Antibody Fv variants against ribosomal protein uL24

The target is bacterial large ribosomal subunit protein uL24, possibly a single domain of it: MQRIQSGDQVEVTTGKDRGKRGQVMRVIKADRSVVVDGINIVKRHQRPMPPMQPGGIIEMPAPLAESNVMVVCPHCDQATRVGYRILDDGSKGRLCKQCEEIIGQD

The starting Fv, with heavy and light chains each numbered sequentially: VH: EVQLVESGGGLVQPGGSLRLSCAASGYKLHKYPTHWVRQAPGKGLEWVGYNLLSKGKTNYNEKFKGRFTISSDKSKNTAYLQMNSLRAEDTAVYYCSRIWHLRSLGYWGQGTLVTVSS VL: DIQMTQSPSSLSASVGDRVTITCRASQAISSWLAWYQQKPGKAPKLLIYSASTLHTGVPSRFSGSGSGTDFTLTISSLQPEDFATYYCQETYTESLTFGQGTKVEIK

Predicted structure:
């Protein structure tokens, strides 16, 4: 079970964006990295592909190591480590270590 | 069932002090931020601040910094709003609230009226 | 700090009307927005969070939309119990900012 999932709110724990929050746009499992809206913004030269893609310089979030973020629990609004618990239906859930609620339920 | 009950409101003279209480039940108050929101008669909602006891974090609307203190008592499962140097414009209903999802406020008390008047 | 501006300040409508209330943030706040209903003498009630998610027990005639800076609360068929004041609130910062409110009166 992935610690960080698409749609999660996360908080950056190190580097220039430390303390900033954003929503996870995607998880790149092969690199153990995530793309977070508004975080690690870089400039990229985009080559034109007329008529559909005009060229130029664009800003976009670059991948960020998942070890540099913590999940924000929606129940208590705290950046937290997560545990794992087997739920009553036999499925596995992420447990907020701060408030002990299951993340992704309700 | 999550419940919040404010108390301690009343009539106080300008320059006076008052402490409001927010008794929580159905959850452990220290694990969640407790927000205070006020509403002057006929006016909109105004955020006062919050306390998150488990992290020792408190944050205030700058307008009230220095006059208002937000705290909590884990053993009583109760949050407090201490108001000092009260002014007529502090007359309002004061609510305590707990978040539902991130920073949306899904649990509210009934409010307690504070009237600051000669 | 983020400013939240609601429009209109008040409106009158008939039972069955479609009502639209807008909220504008002074900077982009993604989808981090909540809507509240407040009746006279009562605490506010959470209607919608994350811009478009209905809170438990809220009738389906309420809906929310928007992202970035512009947000809308819609009541598809106004009912007599919807007479209230409605507030938006940004959930983007920890210093919670509310709009000034929109009073909905039923003719």
């Amino acid at each position: 079970m992935q610690r960080i999932q698409s749609g999660d709110q996360v908080e950056v724990t190190t580097g220039k964006d430390r303390g900033k929050r954003g929503q996870v746009m995607r998880v790149i499992k092969a690199d153990r990295s995530v793309v977070v809206d508004g975080i690690n913004i870089v400039k990229r030269h985009q080559r034109p592909m007329p008529p559909m893609q005009p060229g130029g310089i664009i800003e976009m979030p670059a991948p960020l190591a998942e070890s540099n973020v913590m999940v924000v629990c929606p129940h208590c609004d705290q950046a937290t480590r997560v545990g794992y618990r087997i739920l009553d239906d036999g499925s596995k859930g992420r447990l907020c270590k701060q408030c002990e609620e299951i993340i992704g339920q309700d | 069932e999550v419940q919040l009950v404010e108390s301690g409101g009343g009539l106080v003279q300008p320059g006076g002090s008052l402490r409001l209480s927010c008794a929580a039940s159905g959850y452990k108050l220290h694990k969640y931020p407790t927000h205070w929101v006020r509403q002057a008669p006929g006016k909109g909602l105004e955020w006062v601040g919050y306390n998150l006891l488990s992290k020792g974090k408190t944050n205030y609307n700058e307008k009230f910094k220095g006059r208002f203190t937000i705290s909590s008592d884990k053993s009583k499962n109760t949050a407090y709003l201490q108001m000092n140097s009260l002014r007529a414009e502090d007359t309002a209903v004061y609510y305590c609230s707990r978040i539902w999802h991130l920073r949306s406020l899904g649990y509210w008390g009934q409010g307690t009226l504070v009237t600051v008047s000669s | 700090d983020i400013q939240m501006t609601q429009s209109p300040s008040s409106l009158s409508a008939s039972v069955g009307d479609r009502v639209t209330i807008t909220c504008r943030a002074s900077q982009a706040i993604s989808s981090w927005l909540a809507w509240y209903q407040q009746k006279p003498g009562k605490a506010p009630k959470l209607l919608i969070y994350s811009a478009s998610t209905l809170h438990t027990g809220v009738p389906s005639r309420f809906s929310g939309s928007g992202s970035g800076t512009d947000f809308t609360l819609t009541i598809s068929s106004l009912q007599p119990e919807d007479f209230a004041t409605y507030y938006c609130q940004e959930t983007y910062t920890e210093s919670l900012t509310f709009g000034q409110g929109t009073k909905v009166e039923i003719k």

All structures and binding effects here are model predictions, not experimental findings.

Mutant 1. The changes are heavy arginine 98 to serine and heavy leucine 102 to valine, and predicted binding worsens sharply. In the starting design, which is the first baseline, heavy Leu102 lies in CDR-H3 against target Gln9 and Pro74 and shares a backbone-to-backbone hydrogen bond with that proline. Heavy Arg98, at the base of the same loop, only grazes target His75. The mutant cannot be placed reliably on the target, so there are no new contacts to read. The shorter, branched valine may fit poorly, or the arginine may be needed to shape the loop; the pair does not separate these possibilities. Both changes are dropped.

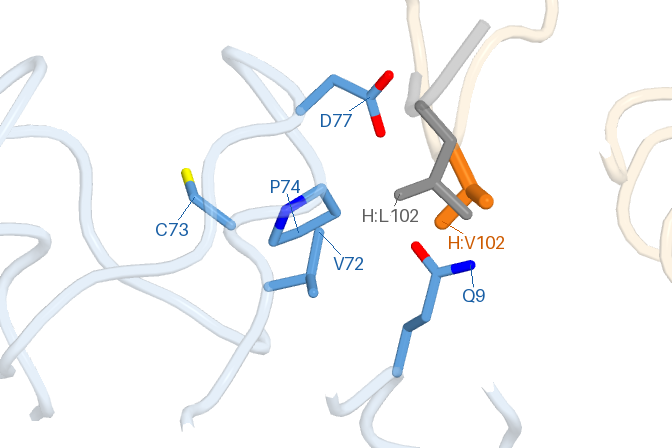
Heavy leucine 102 to valine near target Gln9, Pro74 and Asp77, with the old side chain gray, the new one orange and target residues blue. Here and below, any dashes link polar atoms that lie close in one sampled model; a bond that most other predictions lack is treated as absent in the text.

Mutant 2. Heavy tyrosine 32 to phenylalanine with light tryptophan 32 to asparagine: a worse binder, by prediction. Heavy Tyr32, in CDR-H1, rests on target His75, Cys76 and Cys99 and hydrogen-bonds to target Glu101, whereas the phenylalanine keeps only Cys76. Light Trp32, in CDR-L1, covers target Gln9 and Gln23, and the small asparagine instead bonds to the backbone of target Arg21. The whole Fv shifts. New polar contacts appear, including a salt bridge from heavy Arg103 to target Glu11, but heavy Lys31 loses its salt bridge to target Glu100 and heavy Leu102 its backbone bond to target Pro74. The new contacts apparently do not make up for the old, and the baseline stands.

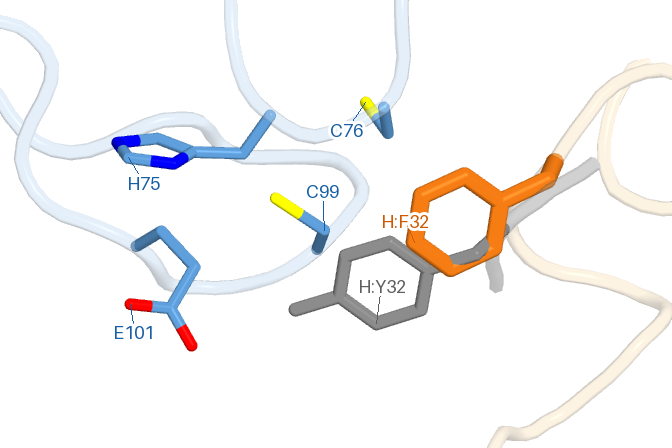
Heavy tyrosine 32 to phenylalanine, with target His75, Cys76, Cys99 and Glu101.

Mutant 3. Heavy arginine 103 to aspartate is assessed, and the predicted verdict is a large loss. This CDR-H3 arginine lies along target Asp77 and forms a salt bridge with it, while also sitting near the like charge of target Arg21. With aspartate, no trustworthy complex emerges. Reversing the charge might suit Arg21, but it would set two carboxylates side by side at Asp77, which seems the more important partner. Arginine stays.

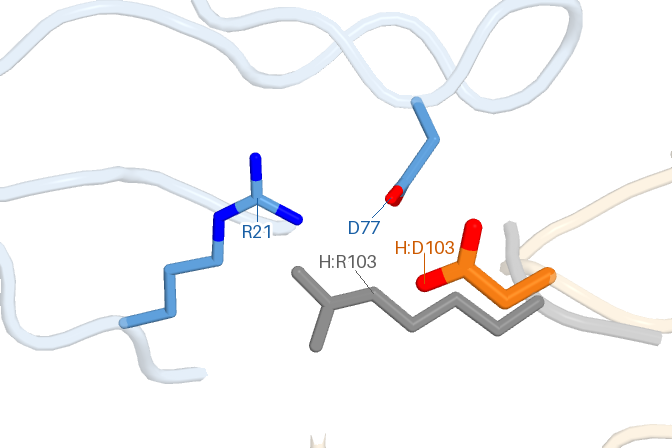
Heavy arginine 103 to aspartate, laid onto the earlier design's pose, with target Arg21 and Asp77.

Mutant 4. Once heavy arginine 103 is changed to proline, the modelled interaction weakens greatly. Again the binding position is uncertain. Proline brings no negative charge, so repulsion alone cannot account for both substitutions. What they share is removal of the long, positive side chain that pairs with target Asp77, and proline may also distort the loop backbone. The baseline is unchanged.

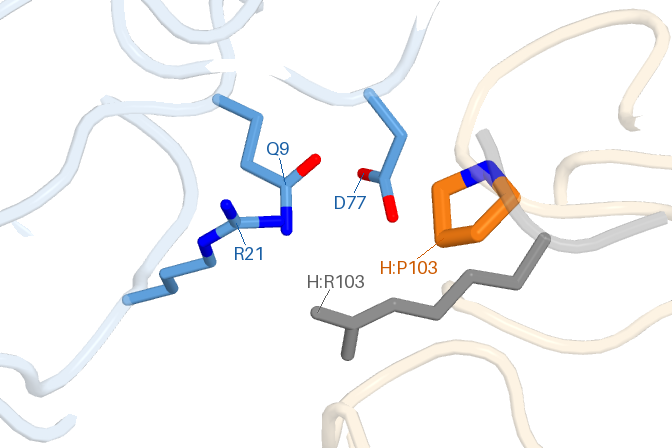
Heavy arginine 103 to proline, with target Gln9, Arg21 and Asp77.

Mutant 5. Here the change is heavy leucine 102 to tyrosine, and predicted binding improves. The tyrosine keeps the leucine's contacts with target Gln9 and Pro74, including the backbone bond to the proline. It also reaches target Val72 and Cys73 and hydrogen-bonds to the backbones of target Gln9 and Val72. A larger ring with a polar tip plausibly suits a patch that offers both packing surface and exposed backbone. This mutant becomes the baseline.

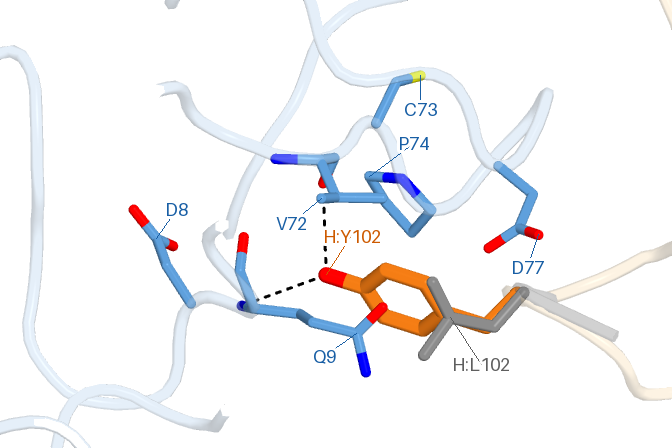
Heavy leucine 102 to tyrosine, with target Gln9, Val72, Cys73 and Pro74.

Mutant 6. Heavy proline 33 to aspartate: a far worse binder in the prediction. The CDR-H1 proline sits against target Cys76, and the mutant finds no dependable pose. The next residue along the target is Asp77, so a likely cause is a negative charge brought close to another. Proline is retained.

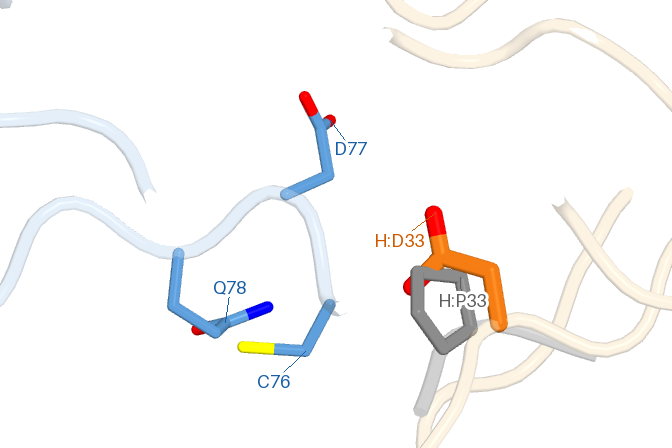
Heavy proline 33 to aspartate, with target Cys76, Asp77 and Gln78.

Mutant 7. For heavy proline 33 to lysine, the computed verdict is neutral. The lysine exchanges packing on target Cys76 for a salt bridge with target Asp77. Meanwhile heavy Tyr32 loses its hydrogen bond to target Glu101, and heavy Tyr102 its bond to the backbone of target Gln9, so gains and losses may cancel. Proline is evidently not essential, which supports charge as the trouble with aspartate. The lysine is not carried forward.

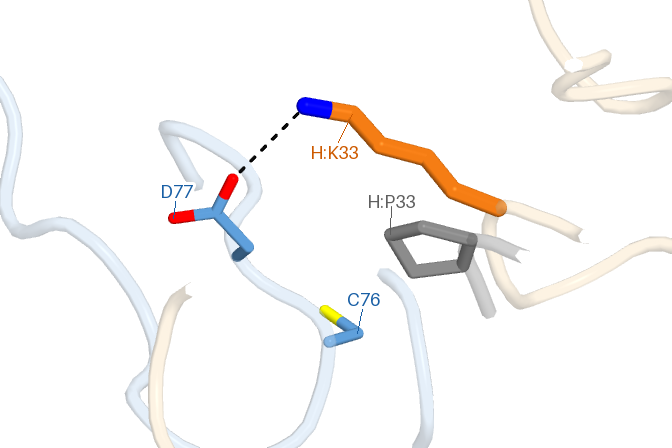
Heavy proline 33 to lysine, with target Cys76 and Asp77.

Mutant 8. With heavy tryptophan 100 to leucine and light threonine 56 to alanine introduced, the predicted interaction strengthens. The contacts say little about why. In CDR-H3, heavy Leu100 brushes target Pro74 and His75 as lightly as the tryptophan does, and in CDR-L2 neither threonine nor alanine touches the target consistently. The one addition is elsewhere, between light Trp32 and target Gly22. An indirect effect on how the loops settle is possible, but neither change can be credited alone. Both enter the baseline.

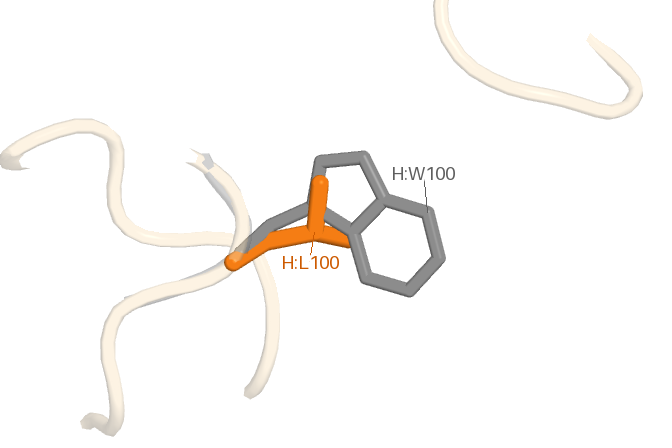
Heavy tryptophan 100 to leucine, with no target residue near enough to be drawn.

Mutant 9. This mutant combines heavy proline 33 to arginine and heavy arginine 98 to isoleucine, and predicted binding worsens sharply. The proline's contact with target Cys76 and the arginine's faint one with target His75 give way to a complex too uncertain to interpret. Lysine is tolerated at heavy 33, so positive charge there is an unlikely cause, though arginine is bulkier. Both mutants that remove heavy Arg98 fare very badly, hinting at a structural role, but each carries a second change. Neither change is kept.

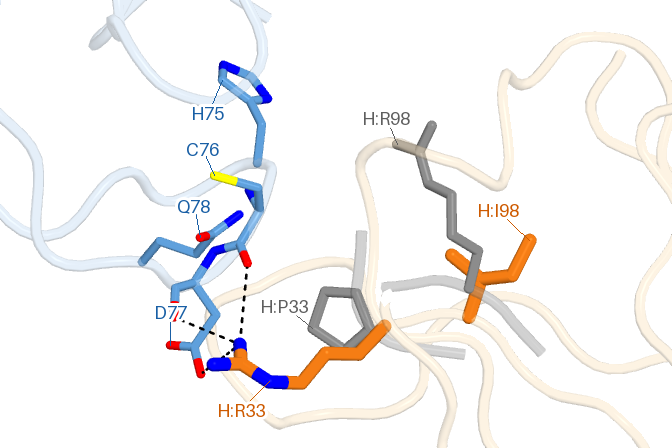
Heavy proline 33 to arginine and heavy arginine 98 to isoleucine, with target His75, Cys76, Asp77 and Gln78.

Mutant 10. Heavy leucine 52 to isoleucine: weaker expected binding. Both side chains lie against target Gln78 from CDR-H2, so the contacts do not explain the drop. Isoleucine branches closer to the backbone and may fit this spot less comfortably despite its equal size. Leucine stays.

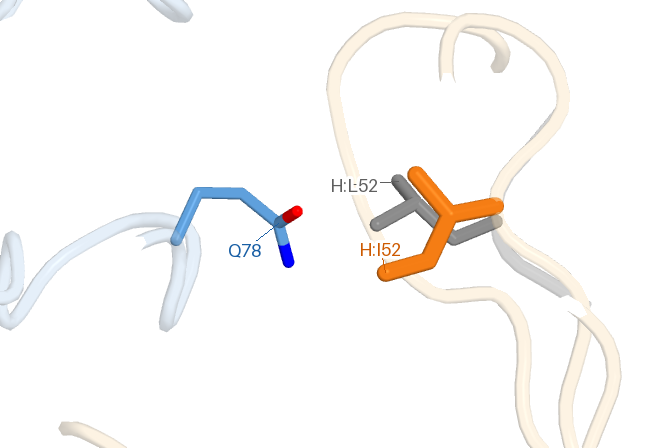
Heavy leucine 52 to isoleucine, with target Gln78.

Mutant 11. Heavy tyrosine 32 to phenylalanine is assessed alone, and the predicted verdict is neutral. The ring still rests on target His75, Cys76 and Cys99, and it now packs against target Glu101 in place of the hydrogen bond. Elsewhere, heavy Lys57 bonds to target Gln78 as heavy Lys55 leaves it, and light Trp32 slips off target Gln23. The hydroxyl therefore looks dispensable. This points to the light-chain asparagine as the likelier problem in mutant 2, although that baseline was different. The change is not adopted here.

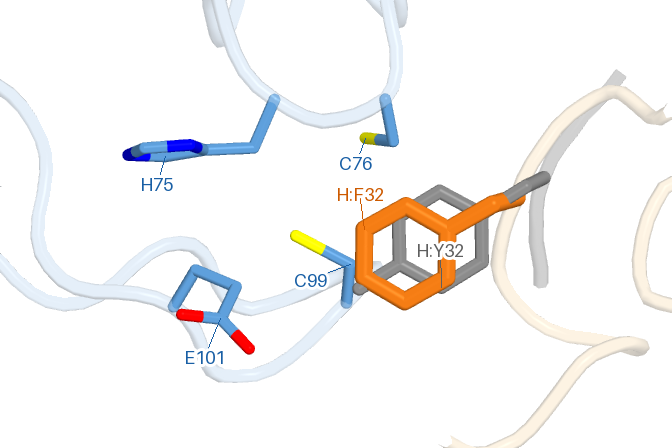
Heavy tyrosine 32 to phenylalanine, with target His75, Cys76, Cys99 and Glu101.

Mutant 12. Once heavy tyrosine 32 to phenylalanine is paired with heavy histidine 101 to methionine, the modelled interaction strengthens. The phenylalanine sits as it does in mutant 11. In CDR-H3, the histidine only skims target Pro74, while the flexible, nonpolar methionine lies against both Pro74 and Gly104 of the target. The backbone of heavy Leu100 now bonds to target His75, and light Tyr49 and His55 both bond to target Asp106. In exchange, heavy Ile99 leaves target Cys76 and Asp77, and heavy Tyr102 loses its bond to the backbone of target Gln9. Since phenylalanine alone is neutral on the same baseline, the methionine probably drives the gain, perhaps with help from its partner. Both changes join the baseline.

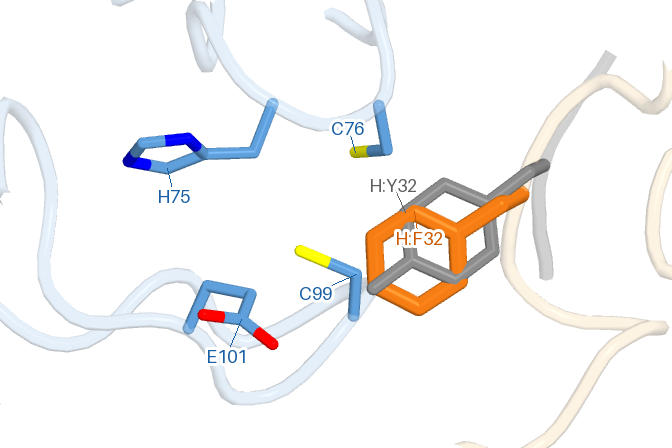
Heavy tyrosine 32 to phenylalanine, shown with target His75, Cys76, Cys99 and Glu101.

Mutant 13. The change is light tyrosine 49 to tryptophan, and predicted binding holds. This framework tyrosine hydrogen-bonds to target Asp106, which the tryptophan hardly reaches. That bond seems to contribute little by itself, possibly because light His55 also serves the same aspartate. The baseline keeps tyrosine.

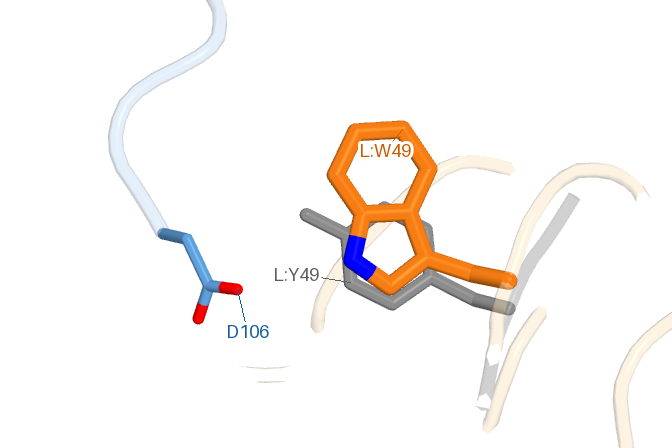
Light tyrosine 49 to tryptophan, with target Asp106.

Mutant 14. Heavy methionine 101 to histidine with light tryptophan 32 to lysine: a poorer binder, as computed. The methionine's packing on target Pro74 and Gly104 shrinks to glancing contact with target Pro74 and Asp106. The lysine only brushes target Gln9, where the broad tryptophan ring covers both Gln9 and Gln23. Heavy Ile99 regains target Cys76 and Asp77, but the backbone bonds from heavy Lys31 to target Gln78 and from heavy Leu100 to target His75 disappear. Thinner packing at either site could explain the loss, in line with mutants 2 and 12. Both changes are dropped.

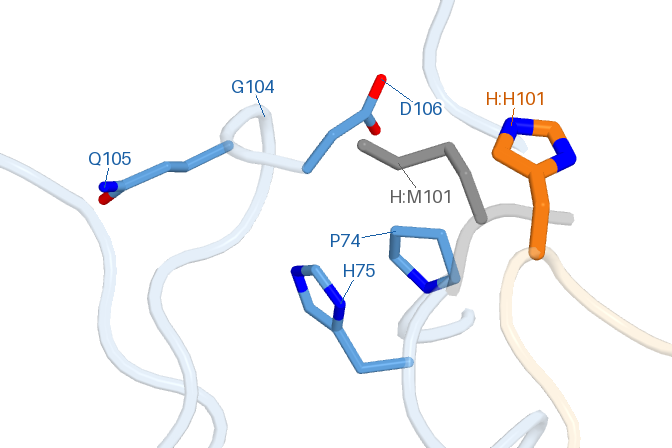
Heavy methionine 101 to histidine, with target Pro74, Gly104 and Asp106.

Mutant 15. Heavy phenylalanine 32 to tyrosine and heavy tyrosine 102 to phenylalanine are assessed together, and the predicted verdict is a loss. Heavy Tyr32 keeps the ring's packing and restores the hydrogen bond to target Glu101. Heavy Phe102, like the tyrosine in this baseline, packs against target Pro74 and shares a backbone bond with it. These contacts offer no explanation. The two rings are about equivalent at heavy 32 in mutant 11, so the missing hydroxyl at heavy 102 is a tentative suspect. The baseline stands.

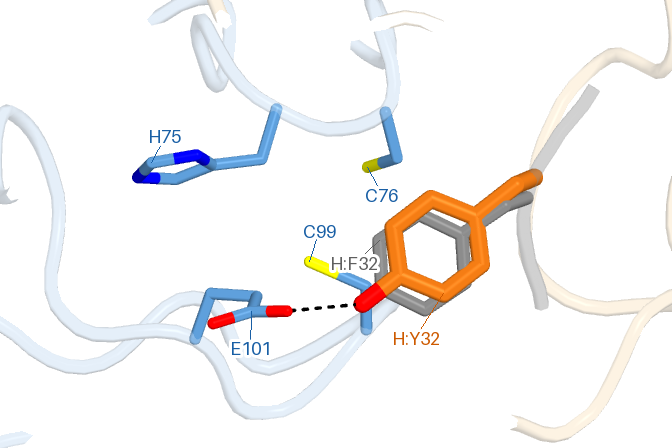
Heavy phenylalanine 32 to tyrosine, with target His75, Cys76, Cys99 and Glu101.

The best design overall is mutant 12, which is predicted to bind far better than the start, with a confidently modelled interface. It carries heavy Phe32, Leu100, Met101 and Tyr102, and light Ala56.

Its sequence is: VH: EVQLVESGGGLVQPGGSLRLSCAASGYKLHKFPTHWVRQAPGKGLEWVGYNLLSKGKTNYNEKFKGRFTISSDKSKNTAYLQMNSLRAEDTAVYYCSRILMYRSLGYWGQGTLVTVSS VL: DIQMTQSPSSLSASVGDRVTITCRASQAISSWLAWYQQKPGKAPKLLIYSASTLHAGVPSRFSGSGSGTDFTLTISSLQPEDFATYYCQETYTESLTFGQGTKVEIK

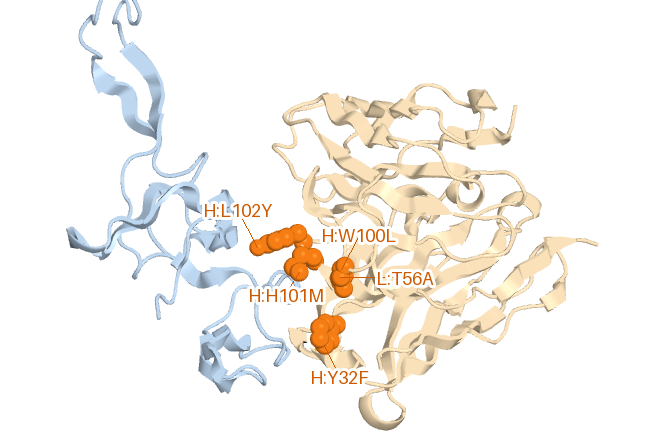
The whole final complex, with the target pale blue, the binder pale orange and the side chains that differ from the start as orange spheres.

The predictions favor a binder centered on the target loop from Pro74 to Gln78. In CDR-H3, that means a long positive side chain at heavy 103 for target Asp77, tyrosine at heavy 102 with its backbone bonded to target Pro74, and methionine at heavy 101 across target Pro74 and Gly104. Heavy 32 suits an aromatic ring, with or without a hydroxyl, over target His75, Cys76 and Cys99. Beside it, heavy Lys31 pairs with target Glu100, and leucine is preferred at heavy 52 against target Gln78. The light chain appears best served by a broad ring at position 32 over target Gln9 and Gln23. Light Tyr49, His55 and the backbone of Ala56 bond to target Asp106, though the tyrosine is replaceable.

The predictions disfavor aspartate at heavy 33 or 103, near target Asp77, as well as proline at heavy 103 and isoleucine at heavy 52. Replacing heavy Arg98 or putting a polar, nonaromatic residue at light 32 also looks risky, although those changes appear only in pairs. An added salt bridge or hydrogen bond does not by itself improve predicted binding, so the existing packing and backbone bonds seem worth protecting first.